Engineer: The target is a PqqD family protein from unclassified Candidatus Latescibacteria: MLRKKIRISREQMLGSRPVRNQVLEWKRKDNKVLIVFRRKQSKSIGFLSKIFHIPEKKVVELDSLGARVWQMCDGQHTVEKMIEALVAENKLEYKEAEVALVQFLKTLAQKRMIAFQVPTQRPRKFESAEDK

The starting nanobody, numbered sequentially along its chain, is: EVQLVESGGGLVQPGGSLRLSCAASGSILRYYPTAWYRQAPGKGRELVAGITPGGSTAYADSVKGRFTISRDNAKNTLYLQMNSLRPEDTAVYYCAFEDGDEEQDPLIIYWGQGTLVTVSS

Predicted complex (target, then binder):
Amino acid sequence: MLRKKIRISREQMLGSRPVRNQVLEWKRKDNKVLIVFRRKQSKSIGFLSKIFHIPEKKVVELDSLGARVWQMCDGQHTVEKMIEALVAENKLEYKEAEVALVQFLKTLAQKRMIAFQVPTQRPRKFESAEDK
Amino acid sequence: EVQLVESGGGLVQPGGSLRLSCAASGSILRYYPTAWYRQAPGKGRELVAGITPGGSTAYADSVKGRFTISRDNAKNTLYLQMNSLRPEDTAVYYCAFEDGDEEQDPLIIYWGQGTLVTVSS
């Protein structure tokens, strides 16, 4: 039997905390973000599985919305909080924002520009007696 | 259920040593890249050291020569030997694994609850 592929639920996705790949250089310019990809010969690490596949040079520019998302990928925001921020800031319907954001984040994670951070142990929540 | 449980943290004087352990469920160490991360107070979480299923290792520049990542696949345990500890090594240390081997899969990092390392006089 080959290893079982791990799948995450919608709830796990919403509770995950996207984080930027620490080996990428980026800078803010006005309401945009410029991300610089460089081929690395050093043993610096970010996301182990893909650190040696970055093109020698490439510059990616994120528009104002993508830049906002990129800045929230600091490992401190859940996807749910990021959706709420985009809904409030852009007067979007929650479901529209969720679909668009999750697709965008998955694309960034496929390119190894970010990673989704998922805890392996469920944090114990403080629950009221009404939740029994 | 996938579990990662860290242990071995504590208080140590500068120049001292600690060995962290991470008990992993299933065969995670055989099939997934695994790593230690740390988060100092008021800072973001940073990757410290990693090891691939094939045994290749990599280290953050700040810990090279002082820290060693290793594993015991038979015990499903990941280790971090930390020598020559400095106050700036003070952090919560997390065991983690990466899922995203295939080019089109999004990169996902799973981690445990952490173990505190304090380096102080």
């Amino acid at each position: 039997m080959l290893r079982k592929k791990i799948r995450i639920s919608r709830e796990q996705m919403l509770g995950s905390r996207p984080v930027r790949n620490q080996v990428l250089e980026w800078k803010r310019k006005d309401n945009k973000v410029l991300i610089v990809f460089r081929r690395k010969q050093s043993k610096s690490i970010g996301f182990l599985s893909k650190i040696f596949h970055i093109p020698e040079k490439k510059v990616v520019e994120l528009d104002s919305l993508g830049a906002r998302v990129w800045q929230m990928c600091d490992g401190q925001h859940t996807v749910e909080k990021m959706i709420e921020a985009l809904v409030a800031e852009n007067k979007l319907e929650y479901k529209e924002a969720e679909v668009a954001l999750v697709q965008f984040l998955k694309t960034l994670a496929q390119k190894r520009m970010i990673a989704f951070q998922v805890p392996t142990q469920r944090p114990r929540k403080f629950e009221s007696a009404e939740d029994k | 259920e996938v579990q990662l449980v860290e242990s071995g943290g504590g208080l140590v004087q500068p120049g001292g040593s600690l060995r962290l352990s991470c008990a992993a469920s299933g065969s995670i160490l055989r099939y997934y890249p695994t790593a230690w991360y740390r988060q100092a107070p008021g800072k973001g979480r940073e990757l410290v050291a990693g090891i691939t299923p094939g045994g290749s290792t990599a280290y953050a520049d700040s810990v090279k020569g002082r820290f060693t990542i290793s594993r015991d696949n038979a015990k499903n345990t990941l280790y971090l030997q930390m020598n020559s500890l400095r106050p700036e090594d003070t952090a919560v240390y997390y065991c983690a694994f990466e899922d995203g081997d295939e080019e089109q899969d999004p990169l996902i990092i799973y981690w445990g609850q952490g173990t505190l390392v304090t380096v102080s006089s």

Analyst: All structures and binding effects discussed here are computed predictions, not measurements.

Engineer: What happens with E to Y at position 98 plus L to I at 107, both in the binder's CDR3?

Analyst: E98 contacts target F47 and L48 and hydrogen-bonds to L48 and S49. L107 rests against target F47, R112 and A115, pairing its backbone with A109 and F116. The variant scores far below the start, with no reliable binding pose. Lost hydrogen bonds or altered branching could each be responsible.

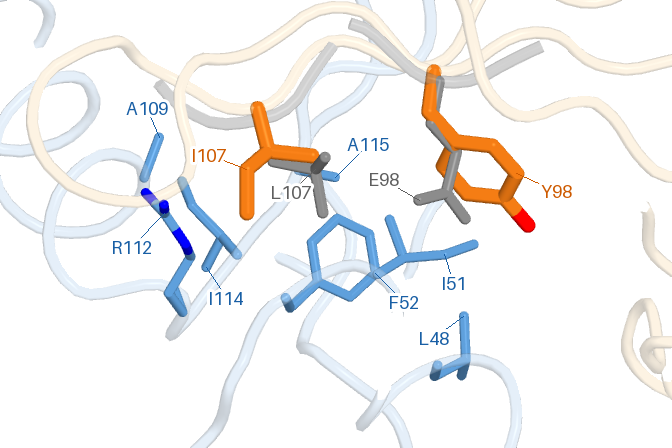
Binder substitutions E to Y at 98 and L to I at 107 near target L48 and A115, with old side chains gray, new ones orange and target residues blue. Throughout, dashed lines are the polar contacts of just the one model drawn; a bond that most other predictions lack is treated as absent in the text.

Engineer: And L to Q at position 107 alone?

Analyst: Replacing that leucine against target F47, R112 and A115 is strongly disfavored by the calculation. No dependable complex emerges, plausibly because a polar amide suits this largely nonpolar spot poorly.

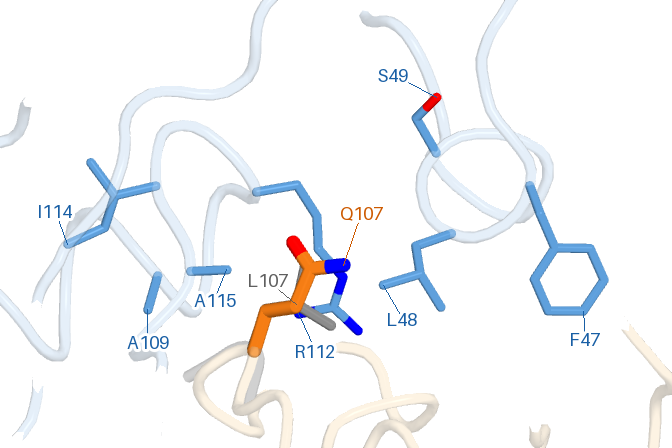
L to Q at binder position 107, beside target F47, R112 and A115.

Engineer: What about Y to N at position 32, in CDR1?

Analyst: Y32 lies against target R3 and hydrogen-bonds to the K4 backbone. Predicted affinity increases, making this the current lead. N32 only grazes R3. Binder D99 gains contact with target I6, while binder A58, D101 and Q113 lose their interactions with target I45, R3 and Q121, respectively. These shifts don't readily explain the gain.

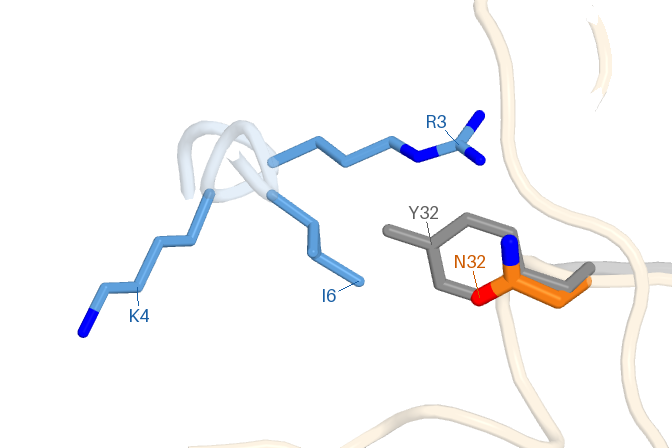
Y to N at binder position 32, with target R3, K4 and I6.

Engineer: Suppose that lead takes P to A at position 33 and L to G at 107?

Analyst: P33, in CDR1, touches target L48, and L107 now meets target S49 as well as F47, R112 and A115. Predicted affinity decreases sharply, and the binder's placement is uncertain. Both substitutions add flexibility and glycine removes a whole side chain, so either may contribute.

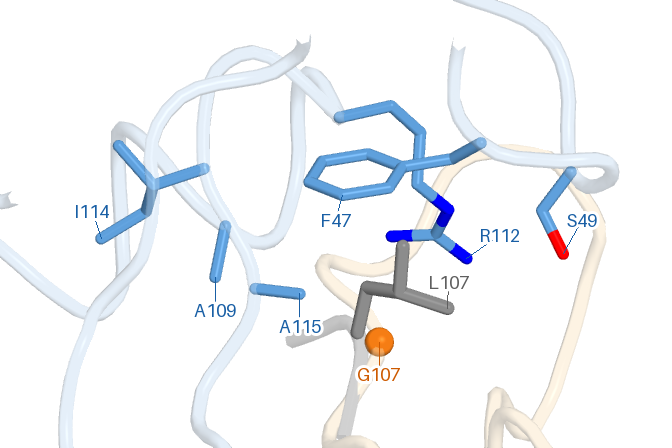
L to G at binder position 107, overlaid on the earlier pose near target F47, S49 and A115.

Engineer: How does I to H at position 109 fare?

Analyst: This CDR3 isoleucine sits against target F47 and A115, while its backbone pairs with the target strand at F116 and V118. The variant scores far below the current lead and lacks a convincing pose. A flat, polar ring probably fits that hydrophobic patch badly.

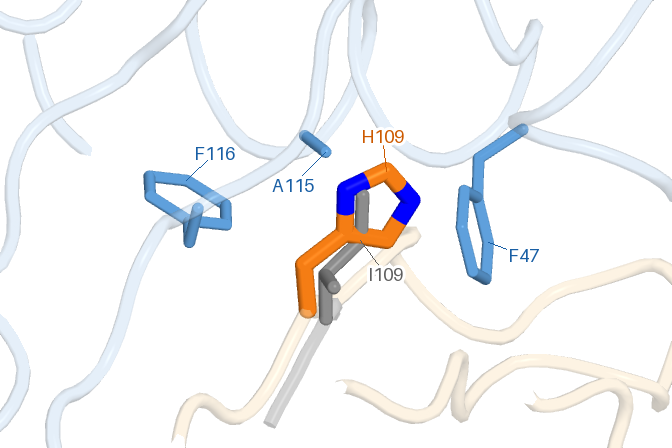
I to H at binder position 109, beside target F47, A115 and F116.

Engineer: And I to N at the same position?

Analyst: The packing against target F47 and A115 is again at stake, and the substitution is predicted to be very harmful. The bound arrangement is unresolved. Asparagine could offer the same backbone bonds, so the nonpolar side chain appears to matter.

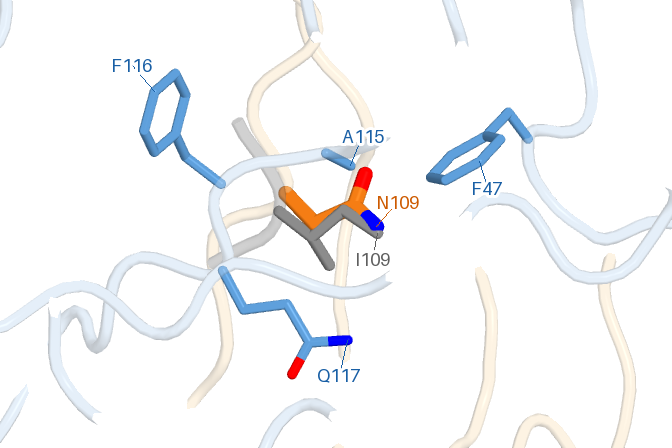
I to N at binder position 109, with target F47, A115 and Q117.

Engineer: What of G to W at position 100 with P to Q at 106?

Analyst: Within CDR3, G100 brushes target R3 and R112, and P106 nestles against target K106, A109, Q110 and F116. The calculation heavily disfavors the pair and yields no trustworthy pose. Losing either glycine's freedom or proline's rigidity might reshape the loop.

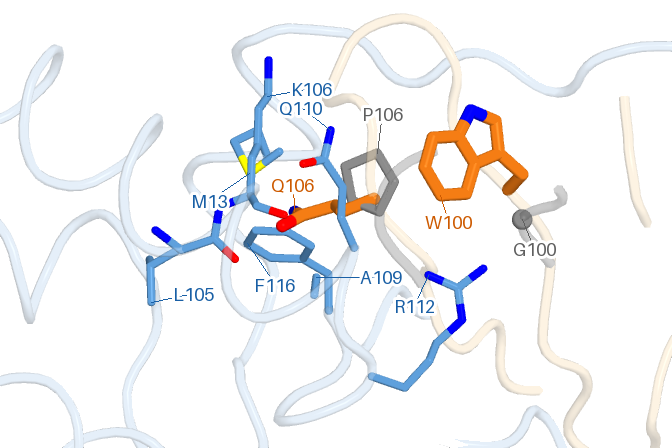
Binder substitutions G to W at 100 and P to Q at 106, overlaid on the earlier pose near target K106, R112 and F116.

Engineer: How about D to E at position 105 with I to L at 108?

Analyst: D105 packs and forms a salt bridge with target K5, and its backbone bonds to R112. I108 contacts target I8, F116 and V118. This variant scores below the current lead. E105 keeps the polar interactions but not the packing, and L108 loses V118, although binder Y31 picks up target M1. Looser CDR3 packing may be the cost.

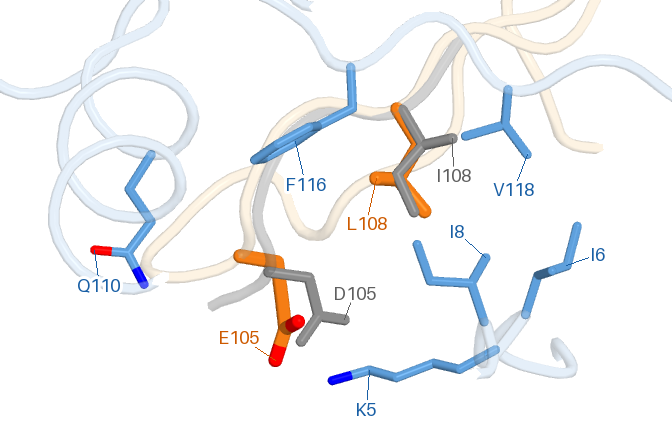
Binder substitutions D to E at 105 and I to L at 108, with target K5, I8, F116 and V118.

Engineer: What does N to R at position 32 do?

Analyst: N32 has only a glancing contact with target R3. Predicted affinity decreases. R32 hydrogen-bonds to the target K4 backbone, and binder L107 loses target S49. Tyrosine also bonds to K4 and also trails asparagine, so reaching that backbone seems to bring no net benefit.

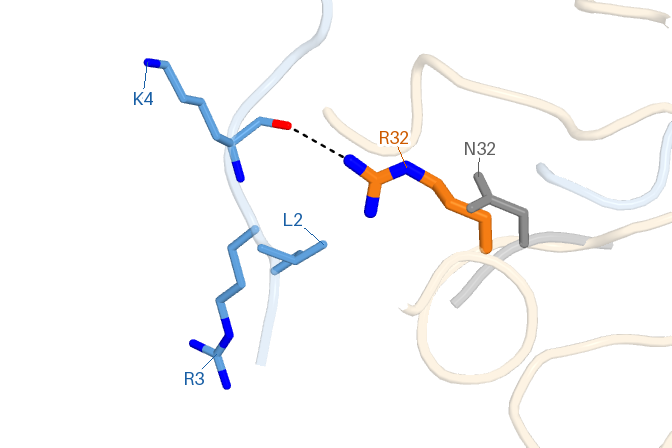
N to R at binder position 32, near target L2, R3 and K4.

Engineer: And D to Y at position 99, in CDR3?

Analyst: D99 makes a salt bridge with target R3 and touches I6. The substitution is favored by the calculation and joins N32 in the current lead. Y99 gives up the salt bridge but lies against I6 and hydrogen-bonds to its backbone, which may hold this target loop more effectively.

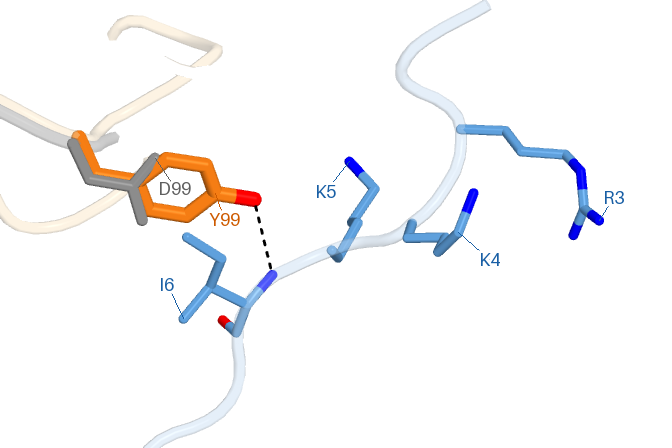
D to Y at binder position 99, alongside target R3, K5 and I6.

Engineer: What about F to Y at nearby position 97?

Analyst: F97 also leans on target I6. The variant scores far below the current lead. Y97 scarcely reaches I6, and binder Q113 loses a hydrogen bond to the target T120 backbone. The added hydroxyl may be hard to accommodate, displacing the ring.

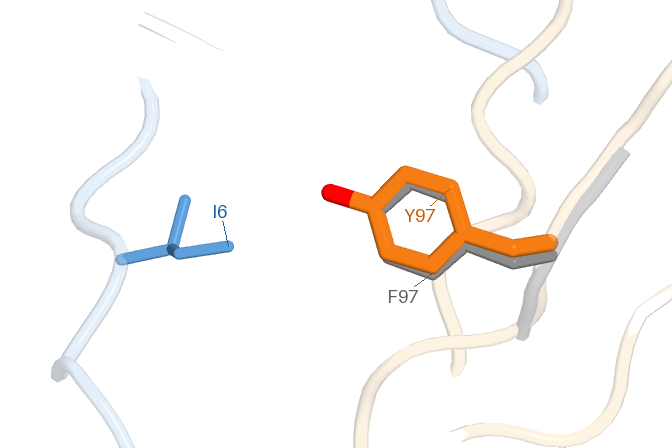
F to Y at binder position 97, with target I6.

Engineer: Consider A to V at position 58 with I to F at 108.

Analyst: A58, in CDR2, skims target I45, while I108 meets target I8, F116 and V118. The pair is predicted to be helpful, and both enter the current lead. V58 just brushes target L48, F108 keeps I8 and F116 while trading V118 for target M13, and binder Q113 gains target R122. The aromatic ring may fill this hydrophobic patch better, but neither substitution is assessed alone.

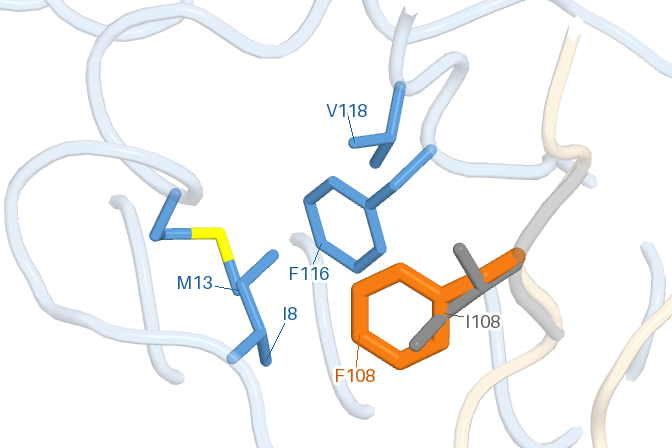
I to F at binder position 108, among target I8, M13, F116 and V118.

Engineer: How does G to R at position 100 compare?

Analyst: G100 makes only faint contact with target R112. Predicted affinity decreases. R100 bonds through its backbone to target R3 but presses against R112, so repulsion between positive charges is a plausible cause, as is lost flexibility. Binder D101 gains target K5, and the backbone bond to R112 shifts from binder E102 to E103.

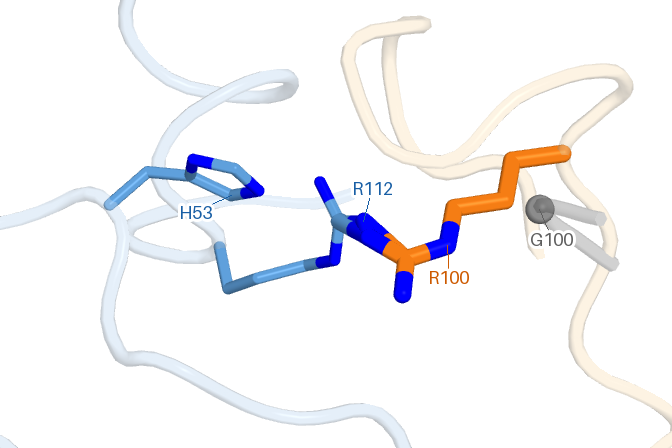
G to R at binder position 100, with target H53 and R112.

Engineer: And Q to P at position 104 with P to W at 106?

Analyst: The Q104 backbone bonds to target Q110, and P106 fits against target K106, A109, Q110 and F116. The calculation strongly disfavors this variant. P104 has no stable contact, and W106 meets only target M13 and K106. Binder E102, E103 and L107 lose their interactions with target R112, F52 and S49, respectively, suggesting a distorted loop.

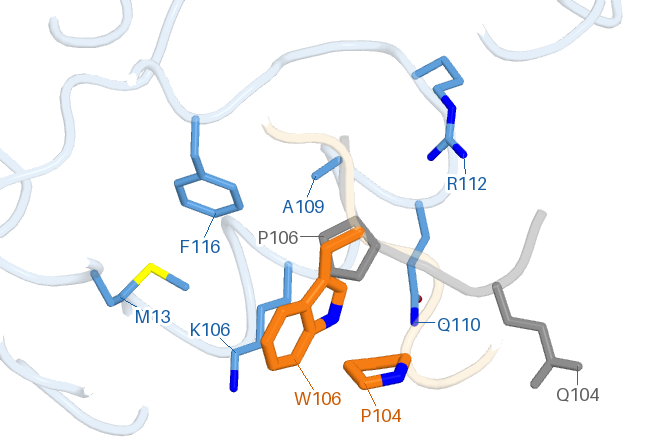
Binder substitutions Q to P at 104 and P to W at 106, near target M13, K106 and Q110.

Engineer: What comes of Y to R at position 99 with L to F at 107?

Analyst: Y99 touches target K5 and I6 and bonds to the I6 backbone, while L107 sits among target F47, S49, R112 and A115. Predicted affinity decreases steeply, leaving no credible pose. Arginine may be repelled by the basic target loop, or phenylalanine may be too bulky.

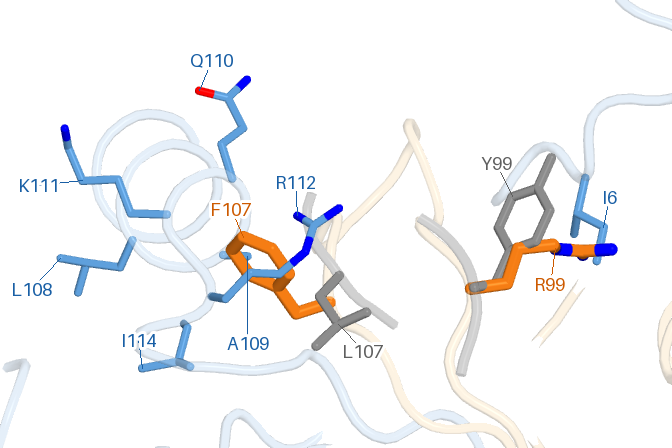
Binder substitutions Y to R at 99 and L to F at 107, overlaid on the earlier pose with target I6, A109 and R112.

Engineer: And Y to L at position 99 with I to L at 109?

Analyst: Y99 engages target K5 and I6, and I109 covers target F47 and A115. The variant scores far below the current lead. L99 still touches I6 but lacks the hydrogen bond. L109 keeps the backbone pairing but packs against target Q117 instead. Target I6 exchanges binder V2 and F97 for D105 and F108, and F108 loses target M13. Side-chain shape seems to matter beyond hydrophobicity, though the two effects can't be separated.

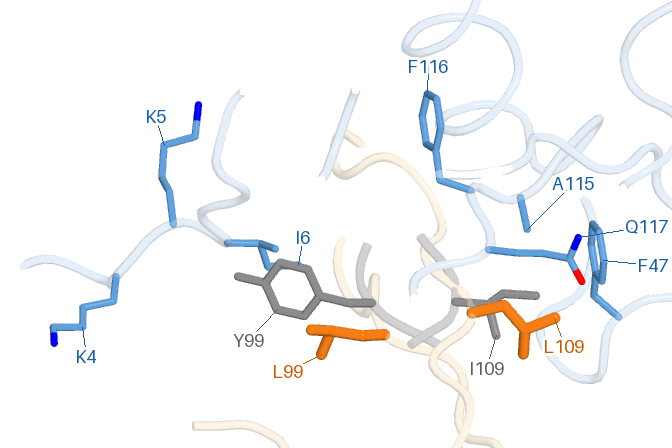
Binder substitutions Y to L at 99 and I to L at 109, with target I6, F47, A115 and Q117.

Engineer: Which design is best overall?

Analyst: It carries Y to N at 32, A to V at 58, D to Y at 99 and I to F at 108. It scores far above the start, with a confidently predicted interface: EVQLVESGGGLVQPGGSLRLSCAASGSILRYNPTAWYRQAPGKGRELVAGITPGGSTVYADSVKGRFTISRDNAKNTLYLQMNSLRPEDTAVYYCAFEYGDEEQDPLFIYWGQGTLVTVSS

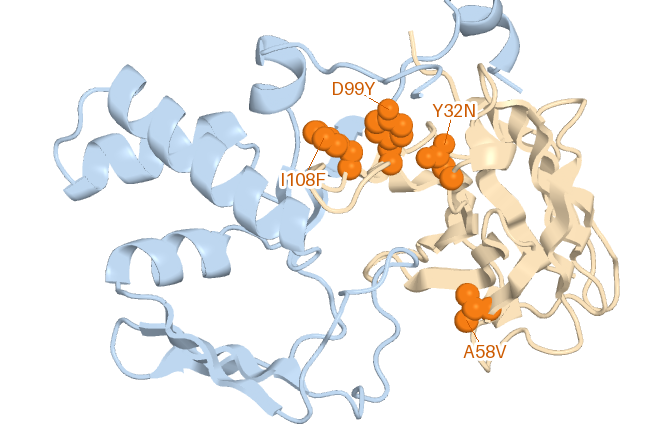
The whole final complex, with the target pale blue, the binder pale orange and side chains that differ from the start as orange spheres.

Engineer: What does this target want from a binder?

Analyst: The predictions favor a binder that pairs with the target's F116 to T120 stretch through the backbones of CDR3 L107 and I109 and framework W111. They prefer closely fitting nonpolar side chains there: leucine at 107 and isoleucine at 109 against target F47 and A115, and, at least alongside V58, phenylalanine at 108 against target I8, M13 and F116. They also favor binder F97 and Y99 on target I6, and a small asparagine at 32. Binder E98 and P106 look worth keeping, though they change only in paired substitutions.

The calculation disfavors polar residues at 107 or 109, a hydroxyl on the ring at 97, and arginine at 32 or 100. Even swaps between leucine and isoleucine at 107 to 109 appear only in lower-scoring pairs, so they shouldn't be assumed harmless.